The target is rubrerythrin from Actibacterium, and the binder is a 92-residue minibinder.

Target sequence: MKNVEEFLVYAIRLEFDAAQRCDELAEVMESFDNKDCARLFRTLAKFARLHLEDAKNRGGFRDLPDWQTYDFKWPEGESPEAAEIWAADPMLAKVDALENALRSEKRSHDFYKHIRDTTTDPEIRALAREFVEEEAEHVAILEGWLRGEEVLPAA

Starting binder sequence: RVDPSLLGDDDAARFEAAVVAHRLVLAIARRRYGHRHREAQDELFRAFLAIARAFRDGDADRFRAALRDFQDALEENGFDDELDRLDARIRQ

Predicted complex (target, then binder):
């Protein structure tokens, strides 16, 4: 990670892709009347859009690069937000959707954590730390839902 | 189960066959890809989503085009058995 602009471009791409994928998964679930999974994926898309807007706002007056897919060098070769394809099952059980979502949020958490722990730029480190904390909150929420501690929000 | 009343019985049967193939692909892909191979996952998912959208909208031409695109995605990603199963059901 060379600079703050590069970090923000990665974060923006990650959250944009997450929101888009979750809305598309929700659309599949709605088409098959899978209401629990549809609500879950719509909620996750909202989380991603809030984080996306936060990342854009931190960009502010910066001149952010206009990157294409091939410009990104993800640590595992692909974006950490990418939901595993088995989440696209129209008959997905709620518990399986939660487990899929949890794995995705943990990958996003680990992405920001790695940057926090390896960057030499104190501005990047401060931003990455904040994003680690936000992803950790999402992980905790999903873990609670998986344990049955709270019913998913109504639409 | 999507309501088949928007398209004719033959296209409803094709849609059911595509759903079966998609779910078989998902079971295999869970072991094969995990959270990796975004391009392959996106291709397979987007092809199925296009089928579901066209079927919901009652657009027979778009549905059949999306079905062909899904068949191409199965072949391109090495799901030959699932493709053969889908092809056999389409011919019925």
């Amino acid at each position: 990670m060379k600079n703050v602009e590069e970090f923000l471009v990665y974060a923006i791409r990650l959250e944009f892709d997450a929101a888009q994928r979750c809305d598309e998964l929700a659309e599949v679930m709605e088409s098959f009347d899978n209401k629990d999974c549809a609500r879950l994926f719509r909620t996750l898309a909202k989380f991603a859009r809030l984080h996306l807007e936060d990342a854009k706002n931190r960009g502010g007056f910066r001149d952010l690069p206009d990157w294409q897919t091939y410009d990104f060098k993800w640590p595992e070769g692909e974006s950490p937000e990418a939901a595993e394809i088995w989440a696209a099952d129209p008959m997905l059980a709620k518990v399986d959707a939660l487990e899929n979502a949890l794995r995705s949020e943990k990958r996003s958490h680990d992405f920001y954590k790695h940057i926090r722990d390896t960057t030499t730029d104190p501005e990047i480190r401060a931003l990455a730390r904040e994003f680690v904390e936000e992803e950790a909150e999402h992980v905790a929420i999903l873990e609670g839902w998986l344990r049955g501690e709270e019913v998913l929000p109504a639409a | 189960r999507v309501d088949p009343s928007l398209l004719g019985d033959d296209d409803a049967a094709r849609f059911e066959a595509a759903v079966v193939a998609h779910r078989l692909v998902l079971a295999i892909a869970r072991r094969r890809y995990g959270h990796r191979h975004r391009e392959a996952q996106d291709e397979l998912f987007r092809a199925f989503l296009a089928i579901a959208r066209a079927f919901r909208d009652g657009d027979a031409d778009r549905f059949r085009a999306a079905l062909r695109d899904f068949q191409d995605a199965l072949e391109e990603n090495g799901f030959d058995d699932e493709l053969d199963r889908l092809d056999a059901r389409i011919r019925q």

Every effect on binding described here comes from a computed interface score, and the structures are modelled too; nothing was measured in an experiment.

### Val19Ala/Ala52Leu

This variant swaps Val19 on binder helix 1 for Ala and Ala52 on helix 2 for Leu. By the model it is more likely to bind than the starting design, so it becomes the template. Val19 packs against target Phe32, and Ala19 loses that contact. Ala52 touches nothing steadily, while Leu52 reaches target Val28 and Ser31. The larger nonpolar side chain probably helps by covering Val28, but the pose also shifts: His22 gains contacts with Phe32 and Pro90, and Arg23 loses its salt bridge with Asp89. The two edits can't be credited separately.

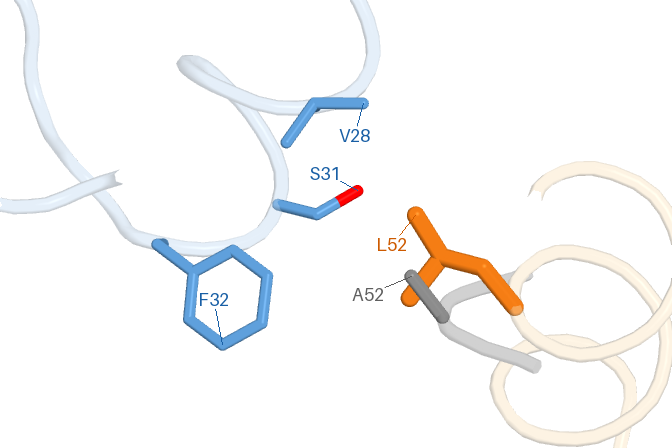
Close-up of Ala52Leu, with the old side chain in gray, the new one in orange, and target residues Val28, Ser31 and Phe32 in blue. Here and below, any dashes link polar atoms that lie close in one sampled model; the text counts only contacts that most of the models share.

### His22Phe/Phe45Glu/Leu52Met

Three edits come together here: His22Phe on helix 1, and Phe45Glu and Leu52Met on helix 2. The variant is computed to be strongly unfavorable, and the template stays. In the template, His22 packs on Phe32 and Pro90 and hydrogen-bonds to the backbone of Ala88. Phe45 covers Glu24, Val28, Ile85 and Ala88, and Leu52 sits on Val28 and Ser31. The variant's interface isn't modelled with enough confidence to read new contacts. A likely contributor is Glu45, which would put negative charge where an aromatic ring met a largely nonpolar patch, next to the target's own Glu24.

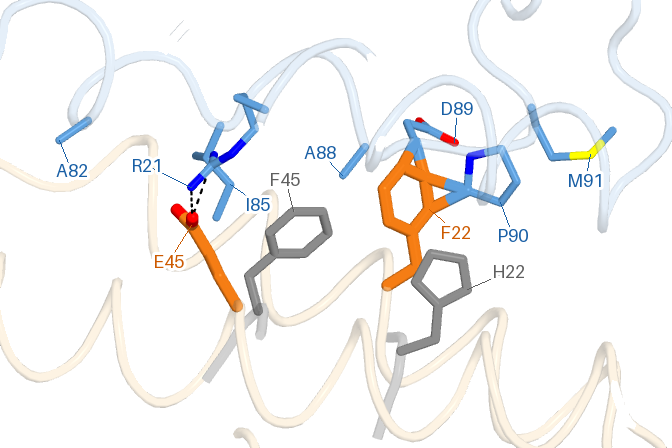
Close-up of His22Phe and Phe45Glu, with target residues including Arg21, Ile85, Ala88 and Pro90.

### Phe15Arg/His22Leu/Arg46Gln

Phe15Arg and His22Leu fall on helix 1, and Arg46Gln on helix 2. Together they are computed to be favorable, and this variant is the new template. Phe15 has no steady contact in the old template, whereas Arg15 hydrogen-bonds to the backbone of target Ser31. Leu22 keeps the packing on Phe32 and Pro90 but gives up the histidine's hydrogen bond to Ala88. Arg46 has a salt bridge with Glu24 but also lies near Arg21, a like charge; Gln46 keeps a hydrogen bond to Glu24 without that clash, which may help. Arg56 loses a hydrogen bond to Ser31. How much each edit contributes is unresolved.

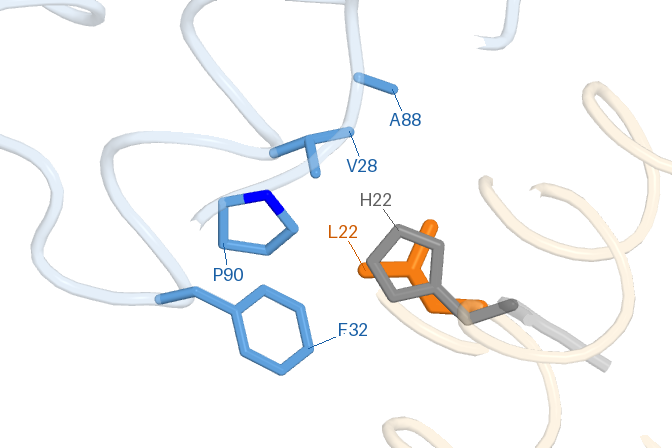
Close-up of His22Leu beside target residues Val28, Phe32, Ala88 and Pro90.

### Leu26Ala/Gln46Leu

Leu26Ala shortens a helix 1 side chain, and Gln46Leu makes a helix 2 position nonpolar. The pair is much less likely to bind, by the model, so the template is unchanged. Leu26 packs on target Trp86, Ala88 and Asp89; Ala26 only grazes Trp86. Gln46 hydrogen-bonds to Glu24, and Leu46 has little more than a glancing contact there. Leu22 picks up Val28 and Ala88, but Arg53 loses its packing on Glu27. The simplest inference is that lost nonpolar cover and a lost polar partner both hurt, in unknown proportion.

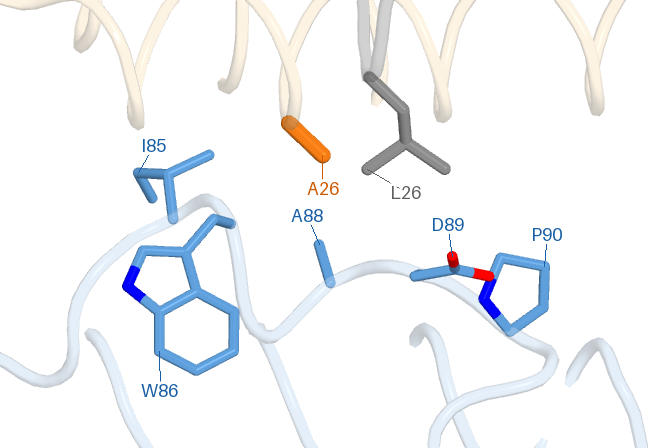
Close-up of Leu26Ala, with target residues including Ile85, Trp86, Ala88 and Asp89.

### Ala29Phe

Ala29, on helix 1, becomes Phe. This single edit is computed to be unfavorable, and the template holds. Both residues pack on the same target residue, Ile85, so the much larger ring gains no new partner. Phe may simply be too bulky for this spot, though the contacts alone don't show why the prediction drops.

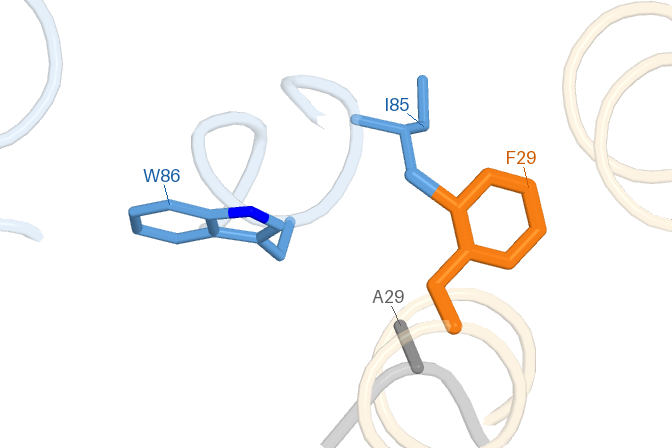
Close-up of Ala29Phe beside target residues Ile85 and Trp86.

### Phe45Tyr

On helix 2, Phe45 becomes Tyr, which adds just one hydroxyl group. Even so, the variant is far less likely to bind, by the model, and is not carried forward. Phe45 packs on Glu24, Val28 and Ile85. Tyr45 keeps Ile85 and gains Arg21, but loses Glu24 and Val28, and the neighboring Gln46 loses its hydrogen bond to Glu24. The added polar group probably suits this largely buried-looking, nonpolar contact poorly.

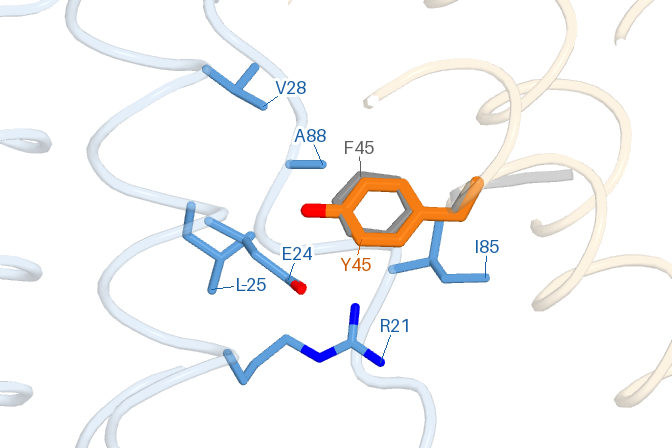
Close-up of Phe45Tyr, with target residues including Arg21, Glu24, Val28 and Ile85.

### Ala29Thr/Phe45Gln

Ala29Thr on helix 1 is paired with Phe45Gln on helix 2. The model puts this variant far below the template, which stays in place. Ala29 packs on Ile85, and Phe45 on Glu24, Val28 and Ile85; the variant's own contacts are too uncertain to describe. Gln45 is polar and has no ring, so weaker nonpolar packing is a reasonable inference, but the share due to Thr29 can't be separated.

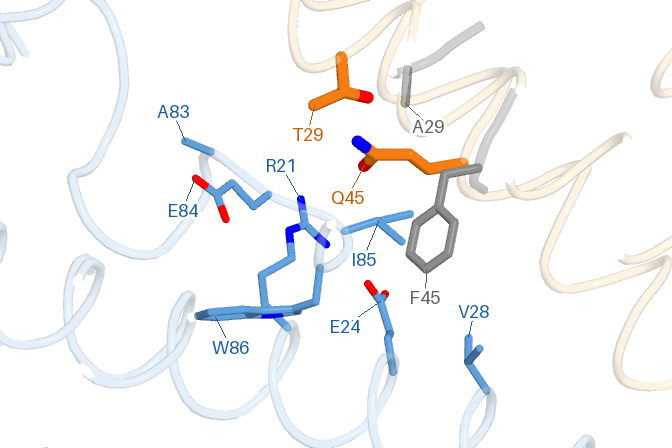
Close-up of Phe45Gln and Ala29Thr, with target residues including Glu24, Val28, Ile85 and Trp86.

### Leu22Phe/Gln41Phe

Two Phe residues go in, at Leu22 on helix 1 and Gln41 on helix 2. The result is computed to be highly unfavorable, and the template remains. Phe22 keeps Phe32 and Pro90 and adds Val28. Gln41 only brushes Ile85, while Phe41 packs on Trp86. Around them, Ala29 and Phe45 move from Ile85 to Trp86, and Leu26 loses Trp86. More aromatic contact doesn't bring a better prediction here, perhaps because the added bulk disturbs packing that already works.

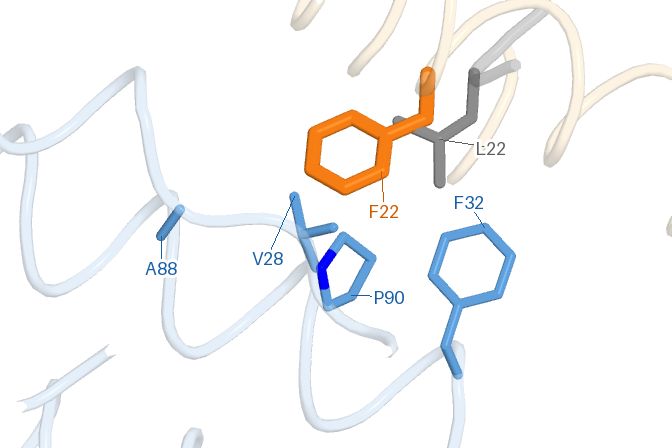
Close-up of Leu22Phe beside target residues Val28, Phe32, Ala88 and Pro90.

### Phe45Leu

Phe45 changes again, this time to Leu, which is nonpolar but not aromatic. By the model the variant is much less likely to bind, and the template is kept. Phe45 packs on Glu24, Val28 and Ile85; no reliable contacts can be given for Leu45. Since Leu is also greasy, hydrophobicity alone doesn't seem to be enough, and the size or flatness of the ring may matter.

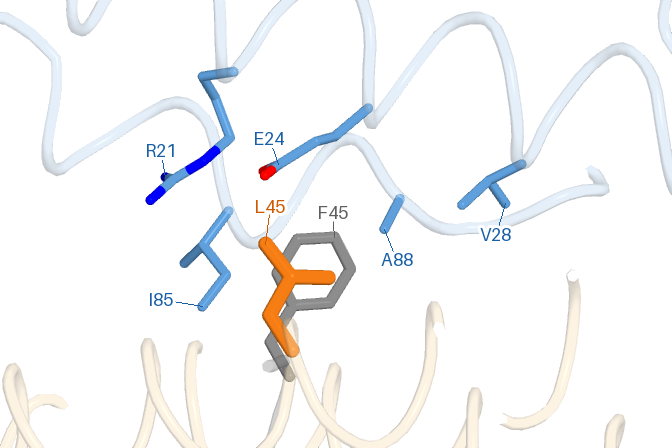
Close-up of Phe45Leu, with target residues including Arg21, Glu24, Val28 and Ile85.

### Leu22Phe

Here Leu22Phe stands alone. It is computed to be strongly unfavorable, so Leu22 stays in the template. Leu22 packs on Phe32 and Pro90. Phe22 touches both and also Val28, Ala88 and Asp89, so the contact list grows while the prediction falls sharply. Excess bulk is a plausible cause, but the contacts don't prove it.

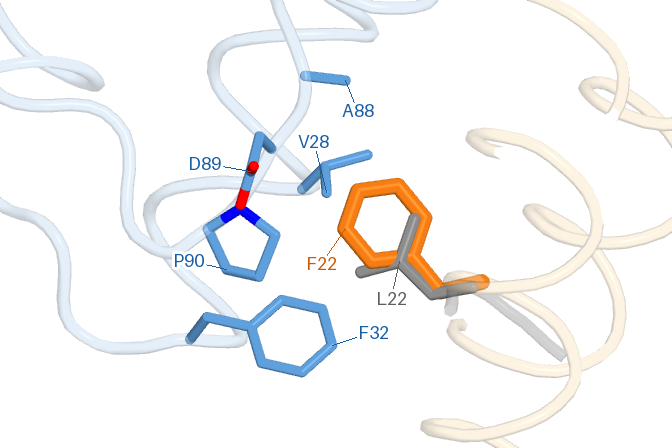
Close-up of Leu22Phe, with target residues including Val28, Phe32, Ala88 and Pro90.

### Leu26Gln

Leu26, on helix 1, becomes Gln, which is similar in length but polar. The variant is less likely to bind, by the model, and the template stands. Gln26 still packs on Trp86 and Asp89 and gains a hydrogen bond to the backbone of Trp86, but it loses Ala88. Nearby, Leu22 gains Ala88, Arg30 gains Trp86 and Leu52 gains Phe32. These gains don't make up the difference, which suggests that a nonpolar side chain suits this position better.

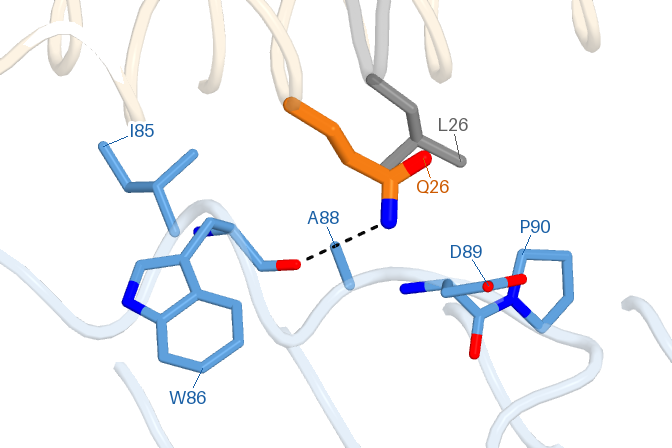
Close-up of Leu26Gln, with target residues including Ile85, Trp86, Ala88 and Asp89.

### Asp42Met/Gln46Glu/Leu52Val

All three edits lie on helix 2: Asp42Met, Gln46Glu and Leu52Val. The combination is computed to be far worse than the template, which doesn't change. Met42 packs on Ile85, which Asp42 hardly reaches. Glu46 loses the hydrogen bond to target Glu24, as expected when two negative charges face each other. Val52 is shorter than Leu52 and makes only slight contact with Glu27 and Ser31, no longer covering Val28. Phe45 also loses Val28, and Arg53 its packing on Glu27. No single edit can be blamed.

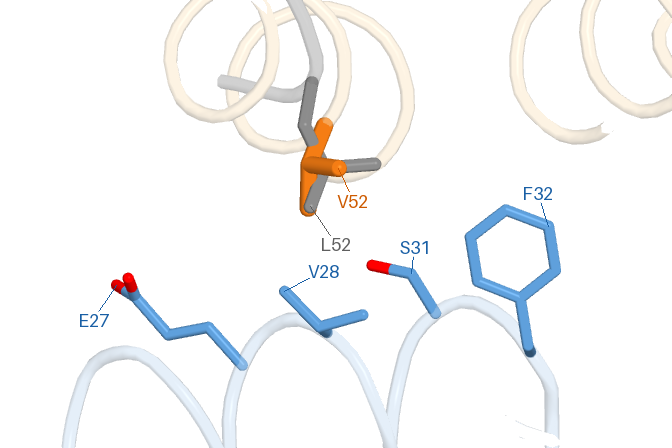
Close-up of Leu52Val beside target residues Glu27, Val28, Ser31 and Phe32.

### Leu22Asp

Leu22 becomes Asp, a short, negatively charged residue. The model rates the variant much less likely to bind, and Leu22 is retained. Leu22 rests on Phe32 and Pro90, both nonpolar; the contacts of Asp22 aren't predicted with confidence. A charge facing those two residues, with no positive partner evident, is the probable problem.

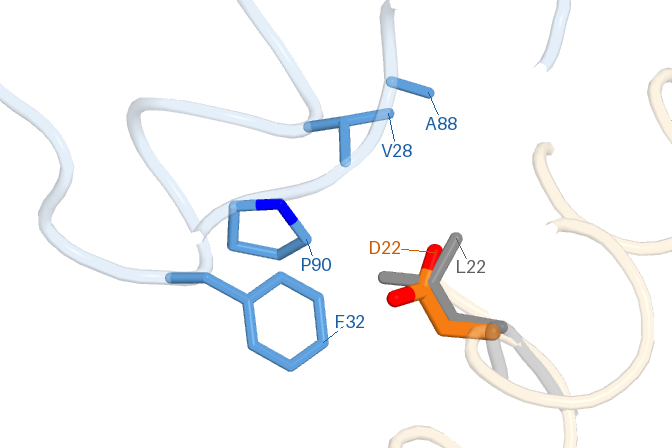
Close-up of Leu22Asp, the variant laid onto the earlier design's pose, with target residues including Val28, Phe32 and Pro90.

### Arg53His

On helix 2, Arg53 becomes His. This edit is computed to be unfavorable, and the template is unchanged. Arg53 packs on target Glu27 and forms a salt bridge with it. His53 still packs there, but has a hydrogen bond in place of the salt bridge. Arg carries a full positive charge, and His is often neutral, so a weaker charge pairing probably explains the drop.

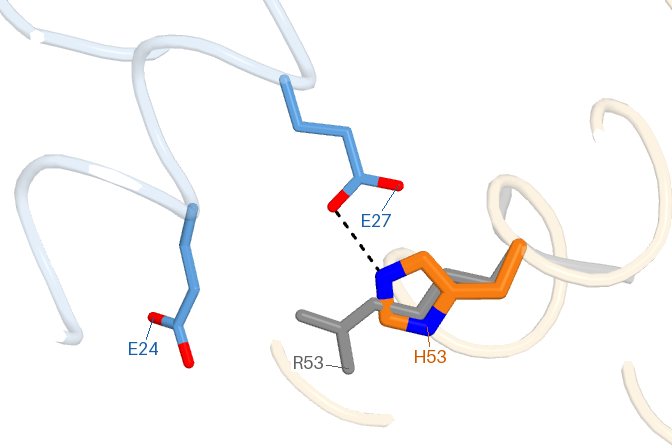
Close-up of Arg53His beside target residues Glu24 and Glu27.

### Arg38Asn/Arg53Ser

Two helix 2 arginines are replaced, Arg38 by Asn and Arg53 by Ser. The variant is far less likely to bind, by the model, and isn't adopted. Arg38 has a salt bridge with target Glu78, and Arg53 has one with Glu27. Neither Asn38 nor Ser53 makes a steady contact. Losing two charge pairs at once fits the large drop, though the split between them is unknown.

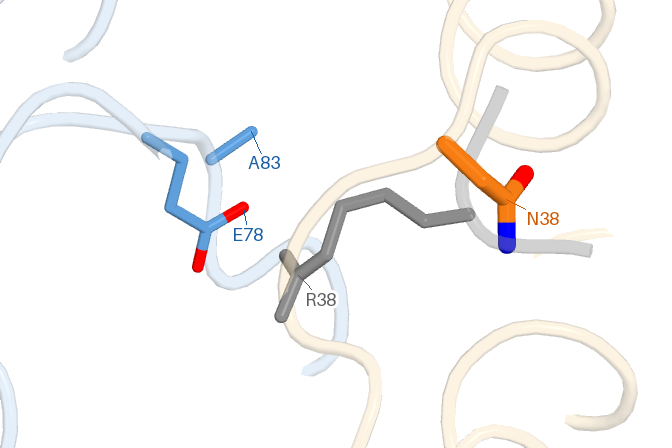
Close-up of Arg38Asn beside target residues Glu78 and Ala83.

### Leu22Phe/Phe45Leu

Leu22Phe on helix 1 is combined with Phe45Leu on helix 2, so a ring is gained at one position and lost at the other. The pair is computed to be highly unfavorable, and the template stays. Leu22 covers Phe32 and Pro90, and Phe45 covers Glu24, Val28 and Ile85; the new contacts can't be read reliably. Each edit alone also falls far below the template, so the ring evidently can't just be moved across.

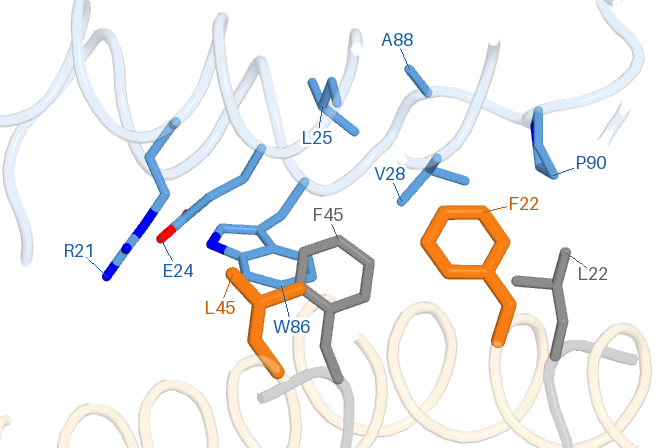
Close-up of Leu22Phe and Phe45Leu, with target residues including Arg21, Glu24, Val28 and Pro90.

### Asp42Glu

Asp42, on helix 2, becomes Glu, which has the same charge on a side chain one carbon longer. This variant is more likely to bind, by the model, and replaces the template. Asp42 only skims Ile85, while Glu42 forms a salt bridge with target Arg21. Phe45 also gains packing on Arg21. Glu42 does sit near Glu24, a like charge, but the new pairing with Arg21 probably outweighs that.

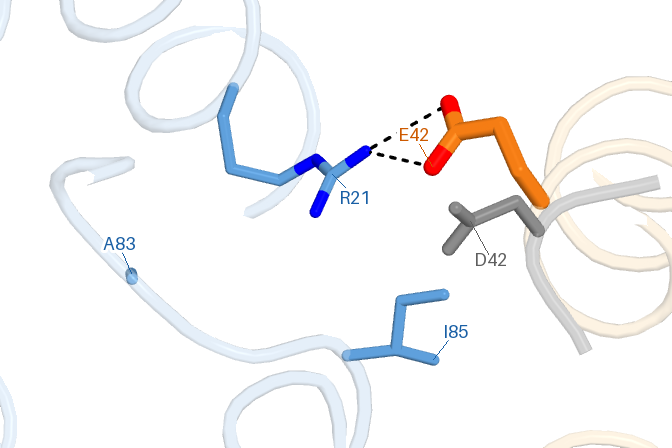
Close-up of Asp42Glu beside target residues Arg21, Ala83 and Ile85.

### Where the design ends up

The Asp42Glu variant is the overall best, and is computed to be far more favorable than the starting design.

Final binder sequence: RVDPSLLGDDDAARREAAAVALRLVLAIARRRYGHRHREAQEELFQAFLAILRAFRDGDADRFRAALRDFQDALEENGFDDELDRLDARIRQ

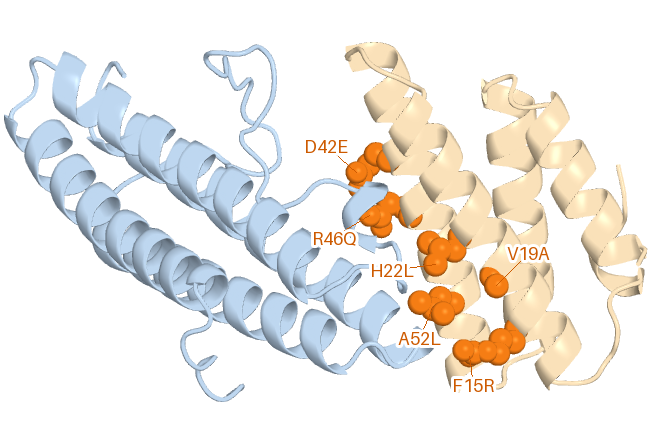
The whole final complex, with the target in pale blue, the binder in pale orange, and the side chains that differ from the start as orange spheres.

### What this target wants from a binder

The predictions favor a nonpolar core with charged residues around it. Phe45 is the clearest requirement: Tyr and Leu each cost a great deal alone, and Glu and Gln appear only in variants that also fall far. Position 22 favors Leu over Phe or Asp, facing target Phe32 and Pro90. Position 26 favors Leu over Gln, against Trp86 and Ala88; Ala there was seen only alongside another edit. At 29, small Ala is preferred to Phe. Leu52 appears useful over Val28 and Ser31, but its edits always came with others.

Around that core, charge should complement the target. Arg53 suits Glu27 better than His does, and Glu42 suits Arg21 better than Asp does. Arg38 opposite Glu78 and Gln46 opposite Glu24 look worth keeping, with less certainty, since neither was changed alone. What the predictions advise against is polar or charged groups in the core, extra aromatic bulk at 22 or 29, and judging a variant by how many residues it touches.